Client: What chemical problem does this site pose?

Consultant: The target, a DUF5666 domain-containing protein from a Terriglobia bacterium, mixes small nonpolar patches with lysines, arginines and acidic residues. A binder must cover the patches while accommodating the charges.

Client: The target sequence is: MKTVTTLTTVFLGLAVSSFAADFKGFVQDESCSTKPAMKGDAACAKRCIDRGQKAVLVTEDGKIFKLAEQDKIKEHAGHNVTITGKLDGDTISIEKVTM

The starting antibody Fv, numbered sequentially along each chain, is: VH: QVQLQESGPGLVAPSQSLSITCTVSGFSVSKYTVNWVRQPPGKGLEWLGMIIPFGETYYNSALKSRLSISKDNSKSQVFLKMNSLHTDDTARYYCARISGDGMDYWGQGTTLTVSS VL: DIVLTQSPASLSASVGETVTITCRASGNVDEDLAWYQQKQGKSPQLLVYYATDLGDGVPSRFSGSGSGTQYSLKINSLQPEDFGSYYCQHSDSDPLTFGGGTKLEIK

The predicted pose of the binder on its target:
């Protein structure tokens, strides 16, 4: 049974892991996630992802995780989610998305 | 149905502080960035600062030491405070919602006069 | 800070003419540029955002263009309601800044 840790926004940045972890954050396009006027803006996130920009997960402390499976996340643009998945470097391989 | 409305003191003496409230409806300040912009009589628009959904604040470089922006998500309000007023702070003060890179809804503004 | 320089500072034109207002940025603003119209005594209204996208309800006679440091607002077939002031504004970085404005007067 795959164990999910719900207490951490970031579990382990470096180790090879066979376990999924939970990552909480805001689904936003990568290009605007670093621009102050657009950070955390739901309408901006939805617009840019609908136009083909890649989605990332922005945590409450401002950390950015890339997301491997763009098709699994597009419908969540501009929302806070919990992503269950495996971290490899700065990229999450998505297993499950919950709001 | 998106609306913003500024309210402030109207007339203030030099060296005192300004407090202006932006009350919003039709959107959540937890989801949209709100900007403060002023316009002296007969002059152009000057950006003062903003507060983003995460609560971070950003300010006009020249005014940063005198400005403070905060919000109360439960009251749908954003607040501008400016200390140490000068007569050249006389202006109309706006709050505006930004969506993407554009300020798509503006309040009608409130006039501040700084005069002895 | 990015400085936005608008030209011309003022402009007179007749109804039916096409006018172009320019905005030059002191550094690349990556098409994070908006245009506003402000009529006398009124609040600004969004015309264009992301350099080229029209705001809701904005007539198609307005168009924005440009990239990098050079941007333009074009008004085709000028109407009586188009007179007023026009401002560009960038959102590419902190701080946000406005251009100095362009006053459009109808002959």
């Amino acid at each position: 049974m795959k164990t999910v840790t719900t207490l951490t926004t970031v579990f382990l940045g470096l180790a090879v892991s066979s376990f999924a972890a939970d990552f909480k954050g805001f689904v936003q396009d990568e290009s605007c996630s670093t621009k102050p006027a657009m950070k955390g803006d739901a309408a901006c996130a939805k617009r840019c992802i609908d136009r083909g920009q890649k989605a990332v997960l922005v945590t409450e402390d401002g950390k950015i995780f890339k997301l491997a499976e763009q098709d699994k996340i597009k419908e969540h643009a501009g929302h806070n989610v919990t992503i269950t998945g495996k971290l490899d470097g700065d990229t999450i391989s998505i297993e499950k998305v919950t709001m | 149905q998106v609306q913003l409305q500024e309210s402030g003191p109207g007339l203030v003496a030099p060296s005192q502080s300004l407090s202006i409230t932006c009350t919003v409806s039709g959107f959540s300040v937890s989801k949209y960035t709100v900007n403060w912009v002023r316009q002296p009589p007969g002059k152009g628009l000057e950006w003062l600062g903003m507060i983003i959904p995460f609560g971070e604040t950003y300010y006009n470089s020249a005014l940063k030491s005198r400005l403070s922006i905060s919000k109360d998500n439960s009251k749908s309000q954003v607040f501008l405070k400016m200390n140490s007023l000068h007569t050249d702070d006389t202006a109309r003060y706006y709050c505006a919602r930004i969506s993407g890179d554009g300020m798509d809804y503006w309040g009608q503004g409130t006039t501040l006069t700084v005069s002895s | 800070d990015i400085v936005l320089t608008q030209s011309p500072a003022s402009l007179s034109a007749s109804v039916g003419e096409t006018v172009t207002i320019t905005c030059r940025a002191s550094g690349n603003v990556d098409e994070d540029l908006a245009w506003y119209q402000q009529k006398q005594g009124k609040s600004p209204q969004l015309l264009v955002y992301y350099a080229t996208d029209l705001g809701d309800g904005v007539p198609s006679r307005f168009s924005g263009s440009g990239s990098g440091t050079q941007y333009s607002l074009k008004i085709n077939s000028l109407q009586p309601e188009d007179f007023g002031s026009y401002y560009c504004q960038h959102s590419d970085s902190d701080p946000l800044t406005f251009g100095g404005g362009t006053k459009l007067e109808i002959k």

Consultant: All structures and binding outcomes here are computed, with no measured affinities behind them. Residues marked VH or VL are the binder's; unmarked ones are the target's.

Client: The first design is VH Ile52Val + VH Tyr58Val. In CDR-H2, the isoleucine lies against Lys39 and the tyrosine against Pro36. Tighter, looser or the same?

Consultant: Far looser, by prediction, with no reliable pose. Both side chains shrink, plausibly leaving those residues uncovered. The starting design remains the running best.

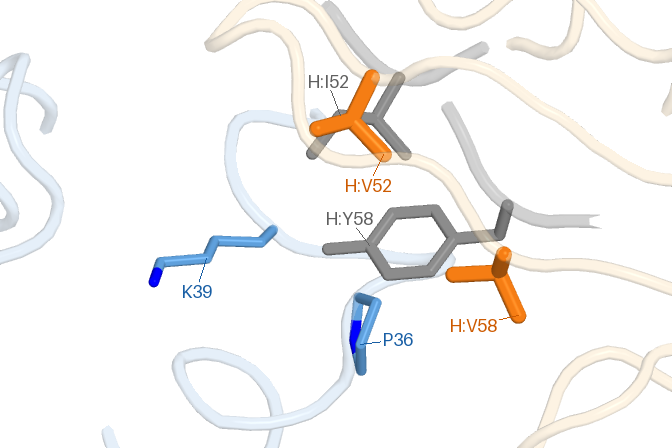
VH Ile52Val + VH Tyr58Val are shown with Pro36 and Lys39, with old side chains gray, new ones orange and target residues blue. Throughout, dashed lines are the polar contacts of just the one model drawn; the text follows the consensus of the predictions, so the two can differ.

Client: In VH Ile98Tyr + VL Asp92Tyr, the CDR-H3 isoleucine only grazes Ala37 and Asp41, while the CDR-L3 aspartate forms a salt bridge with Lys35. Does the binder attach better?

Consultant: Yes, it is predicted to, and this becomes the running best. VH Tyr98 rests on Ala37, and VL Tyr92 on Lys35. The added packing may outweigh the lost salt bridge, though neither replacement can take sole credit.

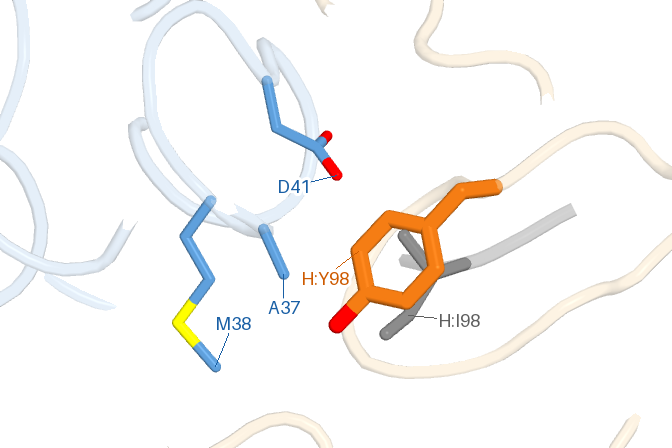
VH Ile98Tyr is shown with Ala37, Met38 and Asp41.

Client: Take VH Tyr98Trp + VH Ser99Glu + VL Asp30His + VL Tyr92Trp. The tyrosines cover Ala37 and Lys35, the serine skims Asp41 and Ala43, and the aspartate now only brushes Lys35. More or less avid binding?

Consultant: Much less avid in the prediction, which finds no convincing arrangement. The tryptophans may be too bulky, and the glutamate could repel Asp41.

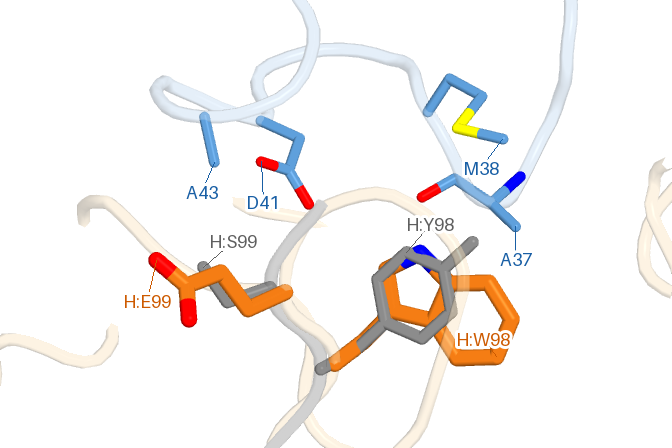
VH Tyr98Trp + VH Ser99Glu appear with Ala37, Met38, Asp41 and Ala43.

Client: What is the verdict on VH Glu56Asp + VH Tyr58Asp + VL Leu96Ile? The old residues pair with Lys39, cover Pro36 and contact Ala37, respectively.

Consultant: Predicted binding is far looser, and the pose is uncertain. Aspartate is a poor substitute for a ring against proline, and the shorter acid at VH 56 may not reach Lys39.

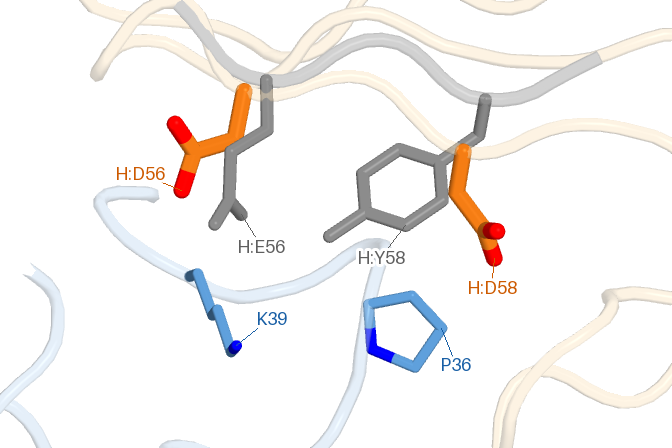
VH Tyr58Asp + VH Glu56Asp appear with Pro36 and Lys39.

Client: Does VH Ile52Pro + VH Gly100Ser + VL Tyr49Leu + VL Tyr92Phe improve attachment? The isoleucine meets Lys39, the glycine backbone hydrogen-bonds to Asp41, framework VL Tyr49 grazes Arg47, and VL Tyr92 covers Lys35.

Consultant: No, the modelled attachment is much weaker. The backbone bond survives and VL Asp32 gains packing on Lys35, but the proline only skims Pro36, the leucine has no steady contact, and the phenylalanine hardly reaches Lys35. VH Phe54 also loses Phe26, so proline may be distorting CDR-H2.

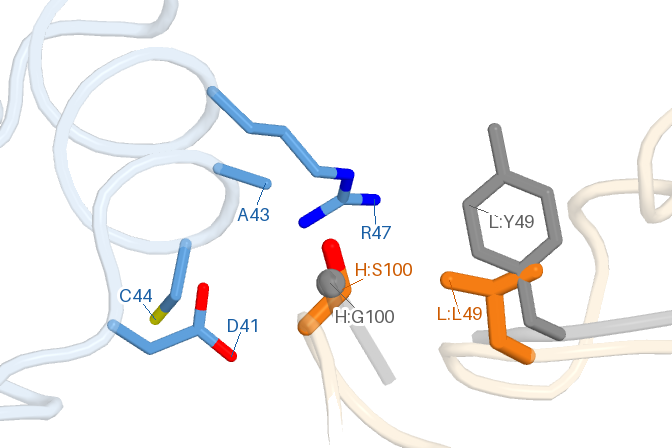
VH Gly100Ser + VL Tyr49Leu are drawn with Asp41, Ala43, Cys44 and Arg47.

Client: In VH Gly100Tyr + VL Asp30Ser + VL Asp32Asn, the glycine bonds to Asp41, VL Asp30 brushes Lys35, and VL Asp32 pairs with Lys35 while touching Met38. How avid is this design?

Consultant: Less avid than the running best, as computed. The tyrosine makes only glancing contacts, the serine none that last, and the asparagine merely leans on Lys35. Losing the backbone bond and the salt bridge probably explains it.

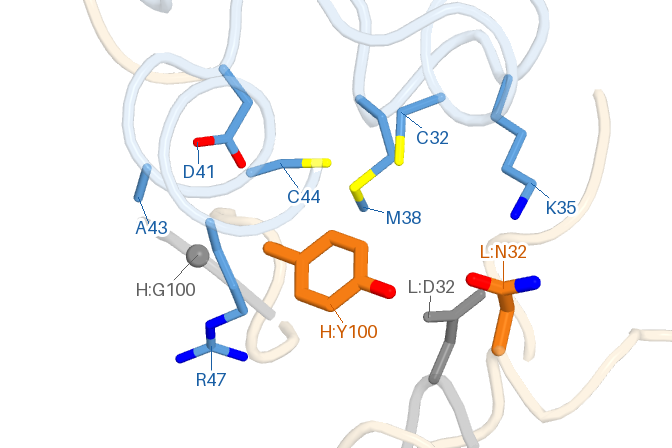
VH Gly100Tyr + VL Asp32Asn are shown with surroundings including Lys35, Met38 and Asp41.

Client: Next is VH Pro53Val + VH Tyr58Phe + VH Tyr98Phe, whose old residues sit on Gly40, Pro36 and Ala37. Tighter or looser?

Consultant: Tighter, by prediction, making it the running best. Each position keeps its partner. VH Phe54 gains Glu60 but loses Phe26, and VH Ile52 leaves Lys39. The loop may settle differently, but the contacts give no clear explanation.

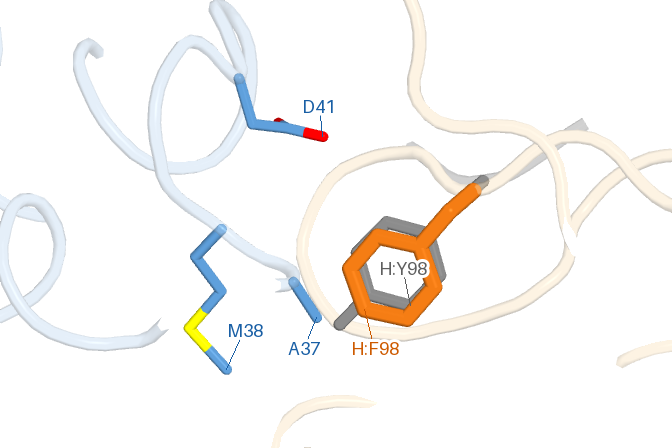
VH Tyr98Phe is drawn with Ala37, Met38 and Asp41.

Client: Consider VH Phe54Tyr + VH Ser99His + VH Asp101Phe + VL Tyr50Gln. The phenylalanine spans Lys39, Gly40, Val58 and Glu60, the serine skims Asp41 and Ala43, the aspartate meets Met38, and the CDR-L2 tyrosine covers Arg47. Is attachment better?

Consultant: No, it is expected to be weaker. VH Tyr54 keeps the same partners, the histidine reaches Ala43, and VH Phe101 spreads over Met38, Cys44, Arg47 and Cys48. The glutamine, however, scarcely touches Arg47. That loss, or crowding in CDR-H3, may outweigh the added contact.

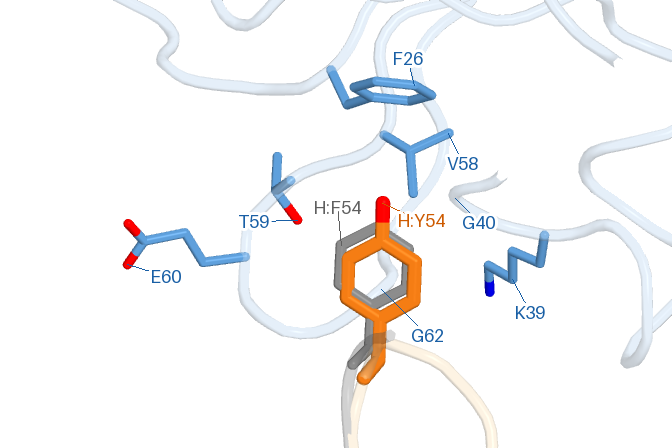
VH Phe54Tyr is shown with neighbors including Lys39, Gly40, Val58 and Glu60.

Client: With VH Phe98Ile + VH Asp101Val + VL Leu96Glu, the phenylalanine and leucine both start on Ala37, and the aspartate on Met38. More avid or less?

Consultant: Less avid, the prediction says. Valine keeps Met38, but isoleucine and glutamate only graze Ala37. Its methyl group probably needs close nonpolar cover.

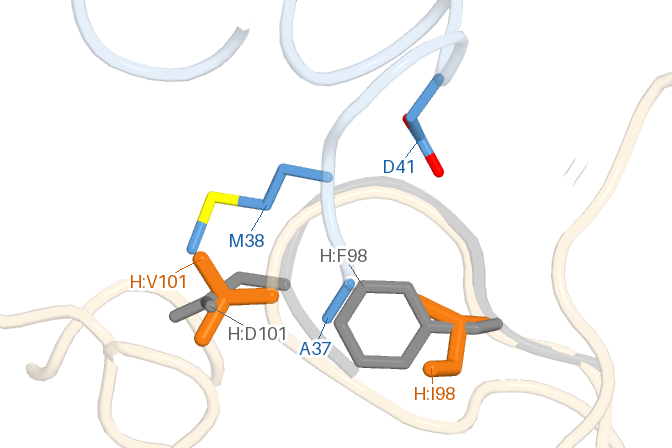
VH Phe98Ile + VH Asp101Val appear with Ala37, Met38 and Asp41.

Client: Your verdict on VH Phe58Val + VH Phe98Tyr + VL Asp94Trp? The rings cover Pro36 and Ala37, and the aspartate brushes Pro36.

Consultant: Far looser in the model, with no trustworthy pose. Tyrosine has already served at VH 98, so suspicion falls on the missing ring at VH 58 or the bulky tryptophan.

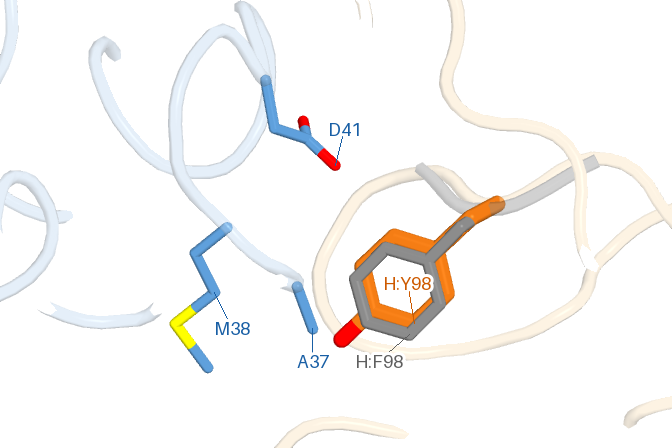
VH Phe98Tyr is shown beside Ala37, Met38 and Asp41.

Client: In VL Asp32Asn + VL Tyr50Lys + VL Leu96Gly, the aspartate holds Lys35 and Met38, the tyrosine Arg47, and the leucine Ala37. Does the binder attach better?

Consultant: No, far less well, by prediction. Asparagine keeps only Met38, glycine loses Ala37, and the new lysine sits near Lys35, probably repelling it. Arg47 trades VL Asp53 for VH Asp101, and VH Thr33 hydrogen-bonds to the Ala37 backbone, apparently without compensating.

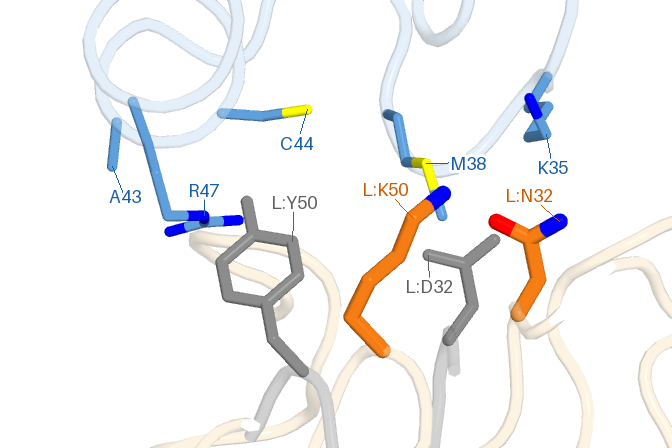
VL Asp32Asn + VL Tyr50Lys are drawn with neighbors including Lys35, Met38 and Arg47.

Client: How avid is VH Phe58Tyr + VH Asp101Asn, where the old residues touch Pro36 and Met38?

Consultant: About equally avid, as computed, so the running best stands. Tyrosine still covers Pro36, while asparagine only skims Met38. Either ring seems adequate, and the charge at VH 101 looks dispensable.

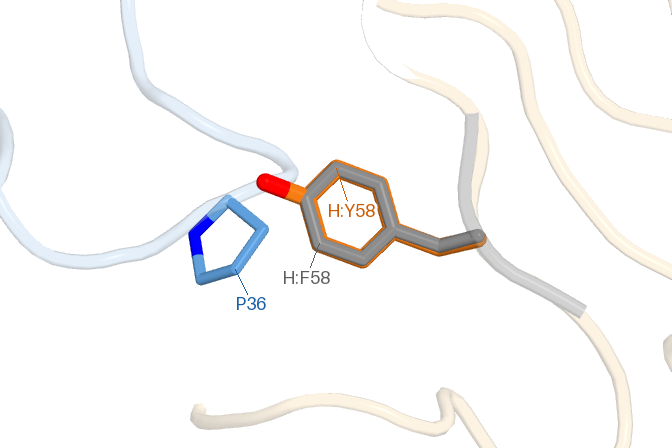
VH Phe58Tyr is shown against Pro36.

Client: In VH Asp101Leu + VL Asp32Trp, both aspartates touch Met38, and the VL one pairs with Lys35. Tighter, looser or unchanged?

Consultant: Looser, in the prediction. Leucine shifts to Ala43, and tryptophan lies across Cys32, Lys35, Met38 and Cys44. That broad contact apparently cannot replace the salt bridge.

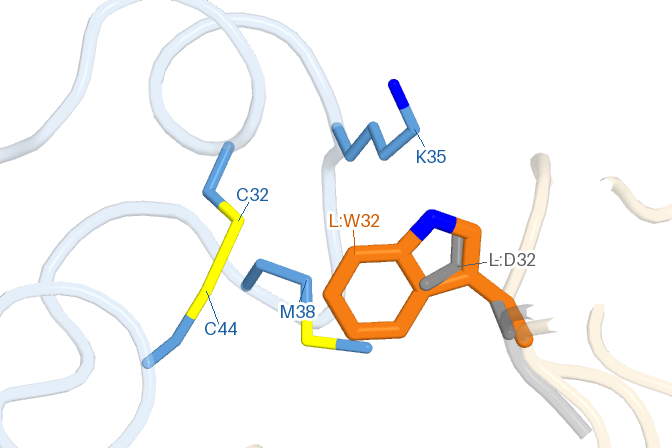
VL Asp32Trp appears with Cys32, Lys35, Met38 and Cys44.

Client: Does VH Ile52Met + VL Tyr50Ile + VL Asp53Glu attach better? The isoleucine now just brushes Pro36, the tyrosine covers Arg47, and the aspartate pairs with that arginine.

Consultant: No, predicted attachment is much poorer, and no dependable pose emerges. Both of those partners of Arg47 change together, and VH Ile52 may support its loop, but the cause is unresolved.

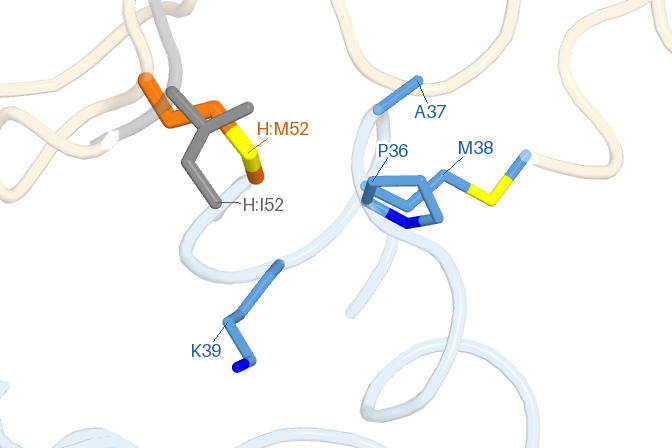
VH Ile52Met is drawn with Pro36, Ala37, Met38 and Lys39.

Client: Now VH Phe54Tyr + VH Phe58Tyr + VH Asp101Asn. The first ring spans Lys39, Gly40, Val58 and Glu60, the second covers Pro36, and the aspartate meets Met38. More or less avid?

Consultant: About equally avid in the model. The rings keep their partners, and asparagine eases off Met38. The other two replacements were already neutral together, so a hydroxyl at VH 54 seems tolerated without helping.

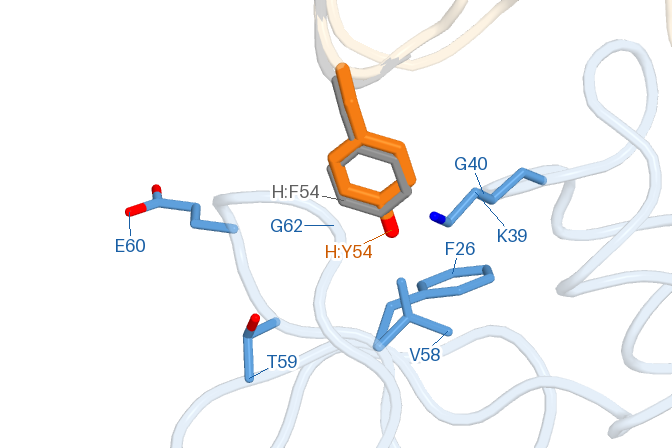
VH Phe54Tyr appears among residues including Lys39, Gly40, Val58 and Glu60.

Client: A verdict on VH Ser99Ala + VL Asp32Glu + VL Ser91Ile + VL Leu96Val? The VH serine skims Asp41 and Ala43, the aspartate holds Lys35 and Met38, the VL serine grazes Ala37 and Met38, and the leucine covers Ala37.

Consultant: Predicted binding is far looser. Alanine and glutamate preserve the old contacts, and isoleucine meets Met38, but valine loses Ala37. VH Phe98 gains Asp41, while VH Asp101 and VL Tyr49 engage Arg47. Uncovering Ala37 or crowding Met38 could be responsible, though the contacts hardly explain so large a drop.

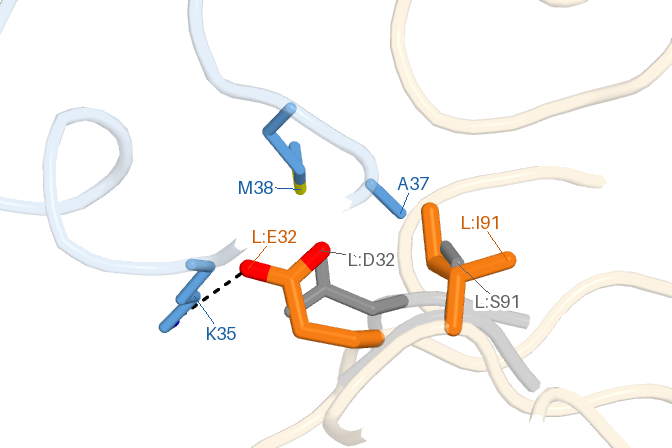
VL Asp32Glu + VL Ser91Ile are shown with Lys35, Ala37 and Met38.

Client: With VH Phe98Tyr + VH Asp101Asn, the old residues lie on Ala37 and Met38. Is attachment better?

Consultant: No, it is predicted to be about as before, and neither replacement is kept. Tyrosine covers Ala37 and Met38, while asparagine brushes Met38 and Cys44. The ring probably matters more than its hydroxyl.

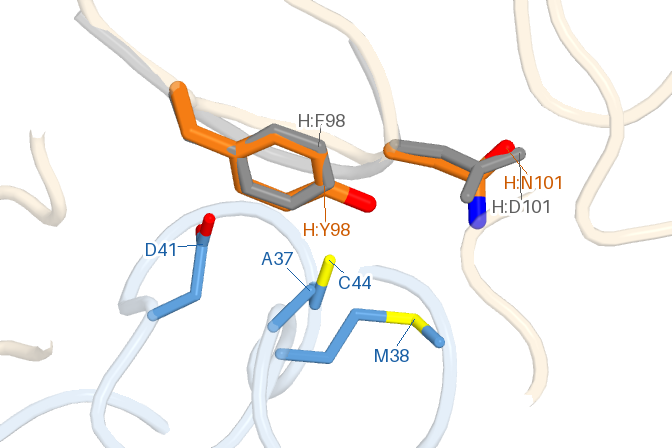
VH Phe98Tyr + VH Asp101Asn appear with Ala37, Met38, Asp41 and Cys44.

Client: In VH Ser99Arg + VH Asp101Gly + VL Tyr50Val + VL Tyr92Ser, the serine skims Asp41 and Ala43, the aspartate meets Met38, and the tyrosines cover Arg47 and Lys35. More or less avid?

Consultant: More avid, by prediction, so it becomes the running best. Arginine rests on Ala43 and valine on Arg47, while glycine and serine make only light contact. The VH Gly100 backbone gains a hydrogen bond to Arg47, and VL Asp53 switches from Arg47 to Arg51. Smaller side chains may let CDR-H3 settle against the helix, though no replacement is isolated.

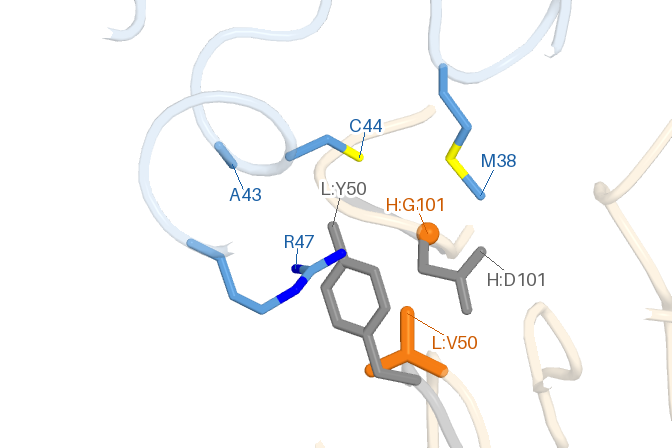
VL Tyr50Val + VH Asp101Gly are drawn with Met38, Ala43, Cys44 and Arg47.

Client: Which design is best overall?

Consultant: That last one, predicted to bind far better than the start, with a confidently modelled interface. It carries VH Pro53Val + VH Tyr58Phe + VH Ile98Phe + VH Ser99Arg + VH Asp101Gly + VL Tyr50Val + VL Asp92Ser.

Its sequence is: VH: QVQLQESGPGLVAPSQSLSITCTVSGFSVSKYTVNWVRQPPGKGLEWLGMIIVFGETFYNSALKSRLSISKDNSKSQVFLKMNSLHTDDTARYYCARFRGGGMDYWGQGTTLTVSS VL: DIVLTQSPASLSASVGETVTITCRASGNVDEDLAWYQQKQGKSPQLLVYVATDLGDGVPSRFSGSGSGTQYSLKINSLQPEDFGSYYCQHSSSDPLTFGGGTKLEIK

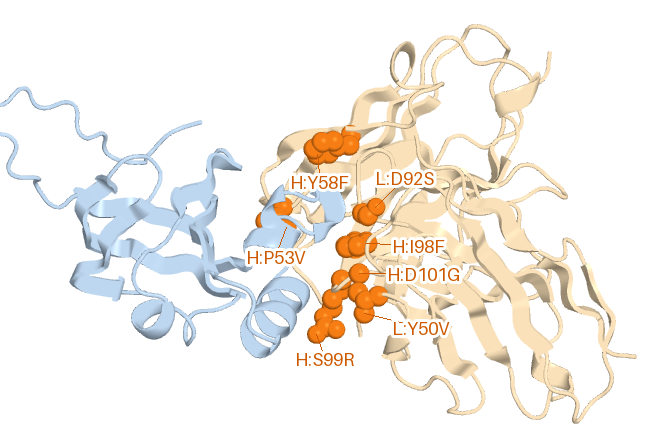
The final complex shows the target in pale blue, the binder in pale orange, and side chains differing from the start as orange spheres.

Client: So what does this target want from a binder?

Consultant: The predictions favor phenylalanine or tyrosine at VH 54 over Lys39, Gly40, Val58 and Glu60, at VH 58 on Pro36, and at VH 98 on Ala37. VH Met50, VH Val53 and VL Leu96 complete that nonpolar cover. Lys35 suits aspartates at VL 30 and especially VL 32. Along the helix, the favored combination is VH Arg99 on Ala43, glycines at VH 100 and 101, the former bonding to Asp41 and Arg47, VL Val50 on Arg47, and VL Asp53 paired with Arg51.

They argue against removing the VH 58 ring, putting positive charge near Lys35, or adding bulk merely to gain contact. Every design replacing VH Ile52, VH Gly100, VL Asp32 or VL Leu96 is also predicted to bind less well, although each includes other replacements that may share the blame.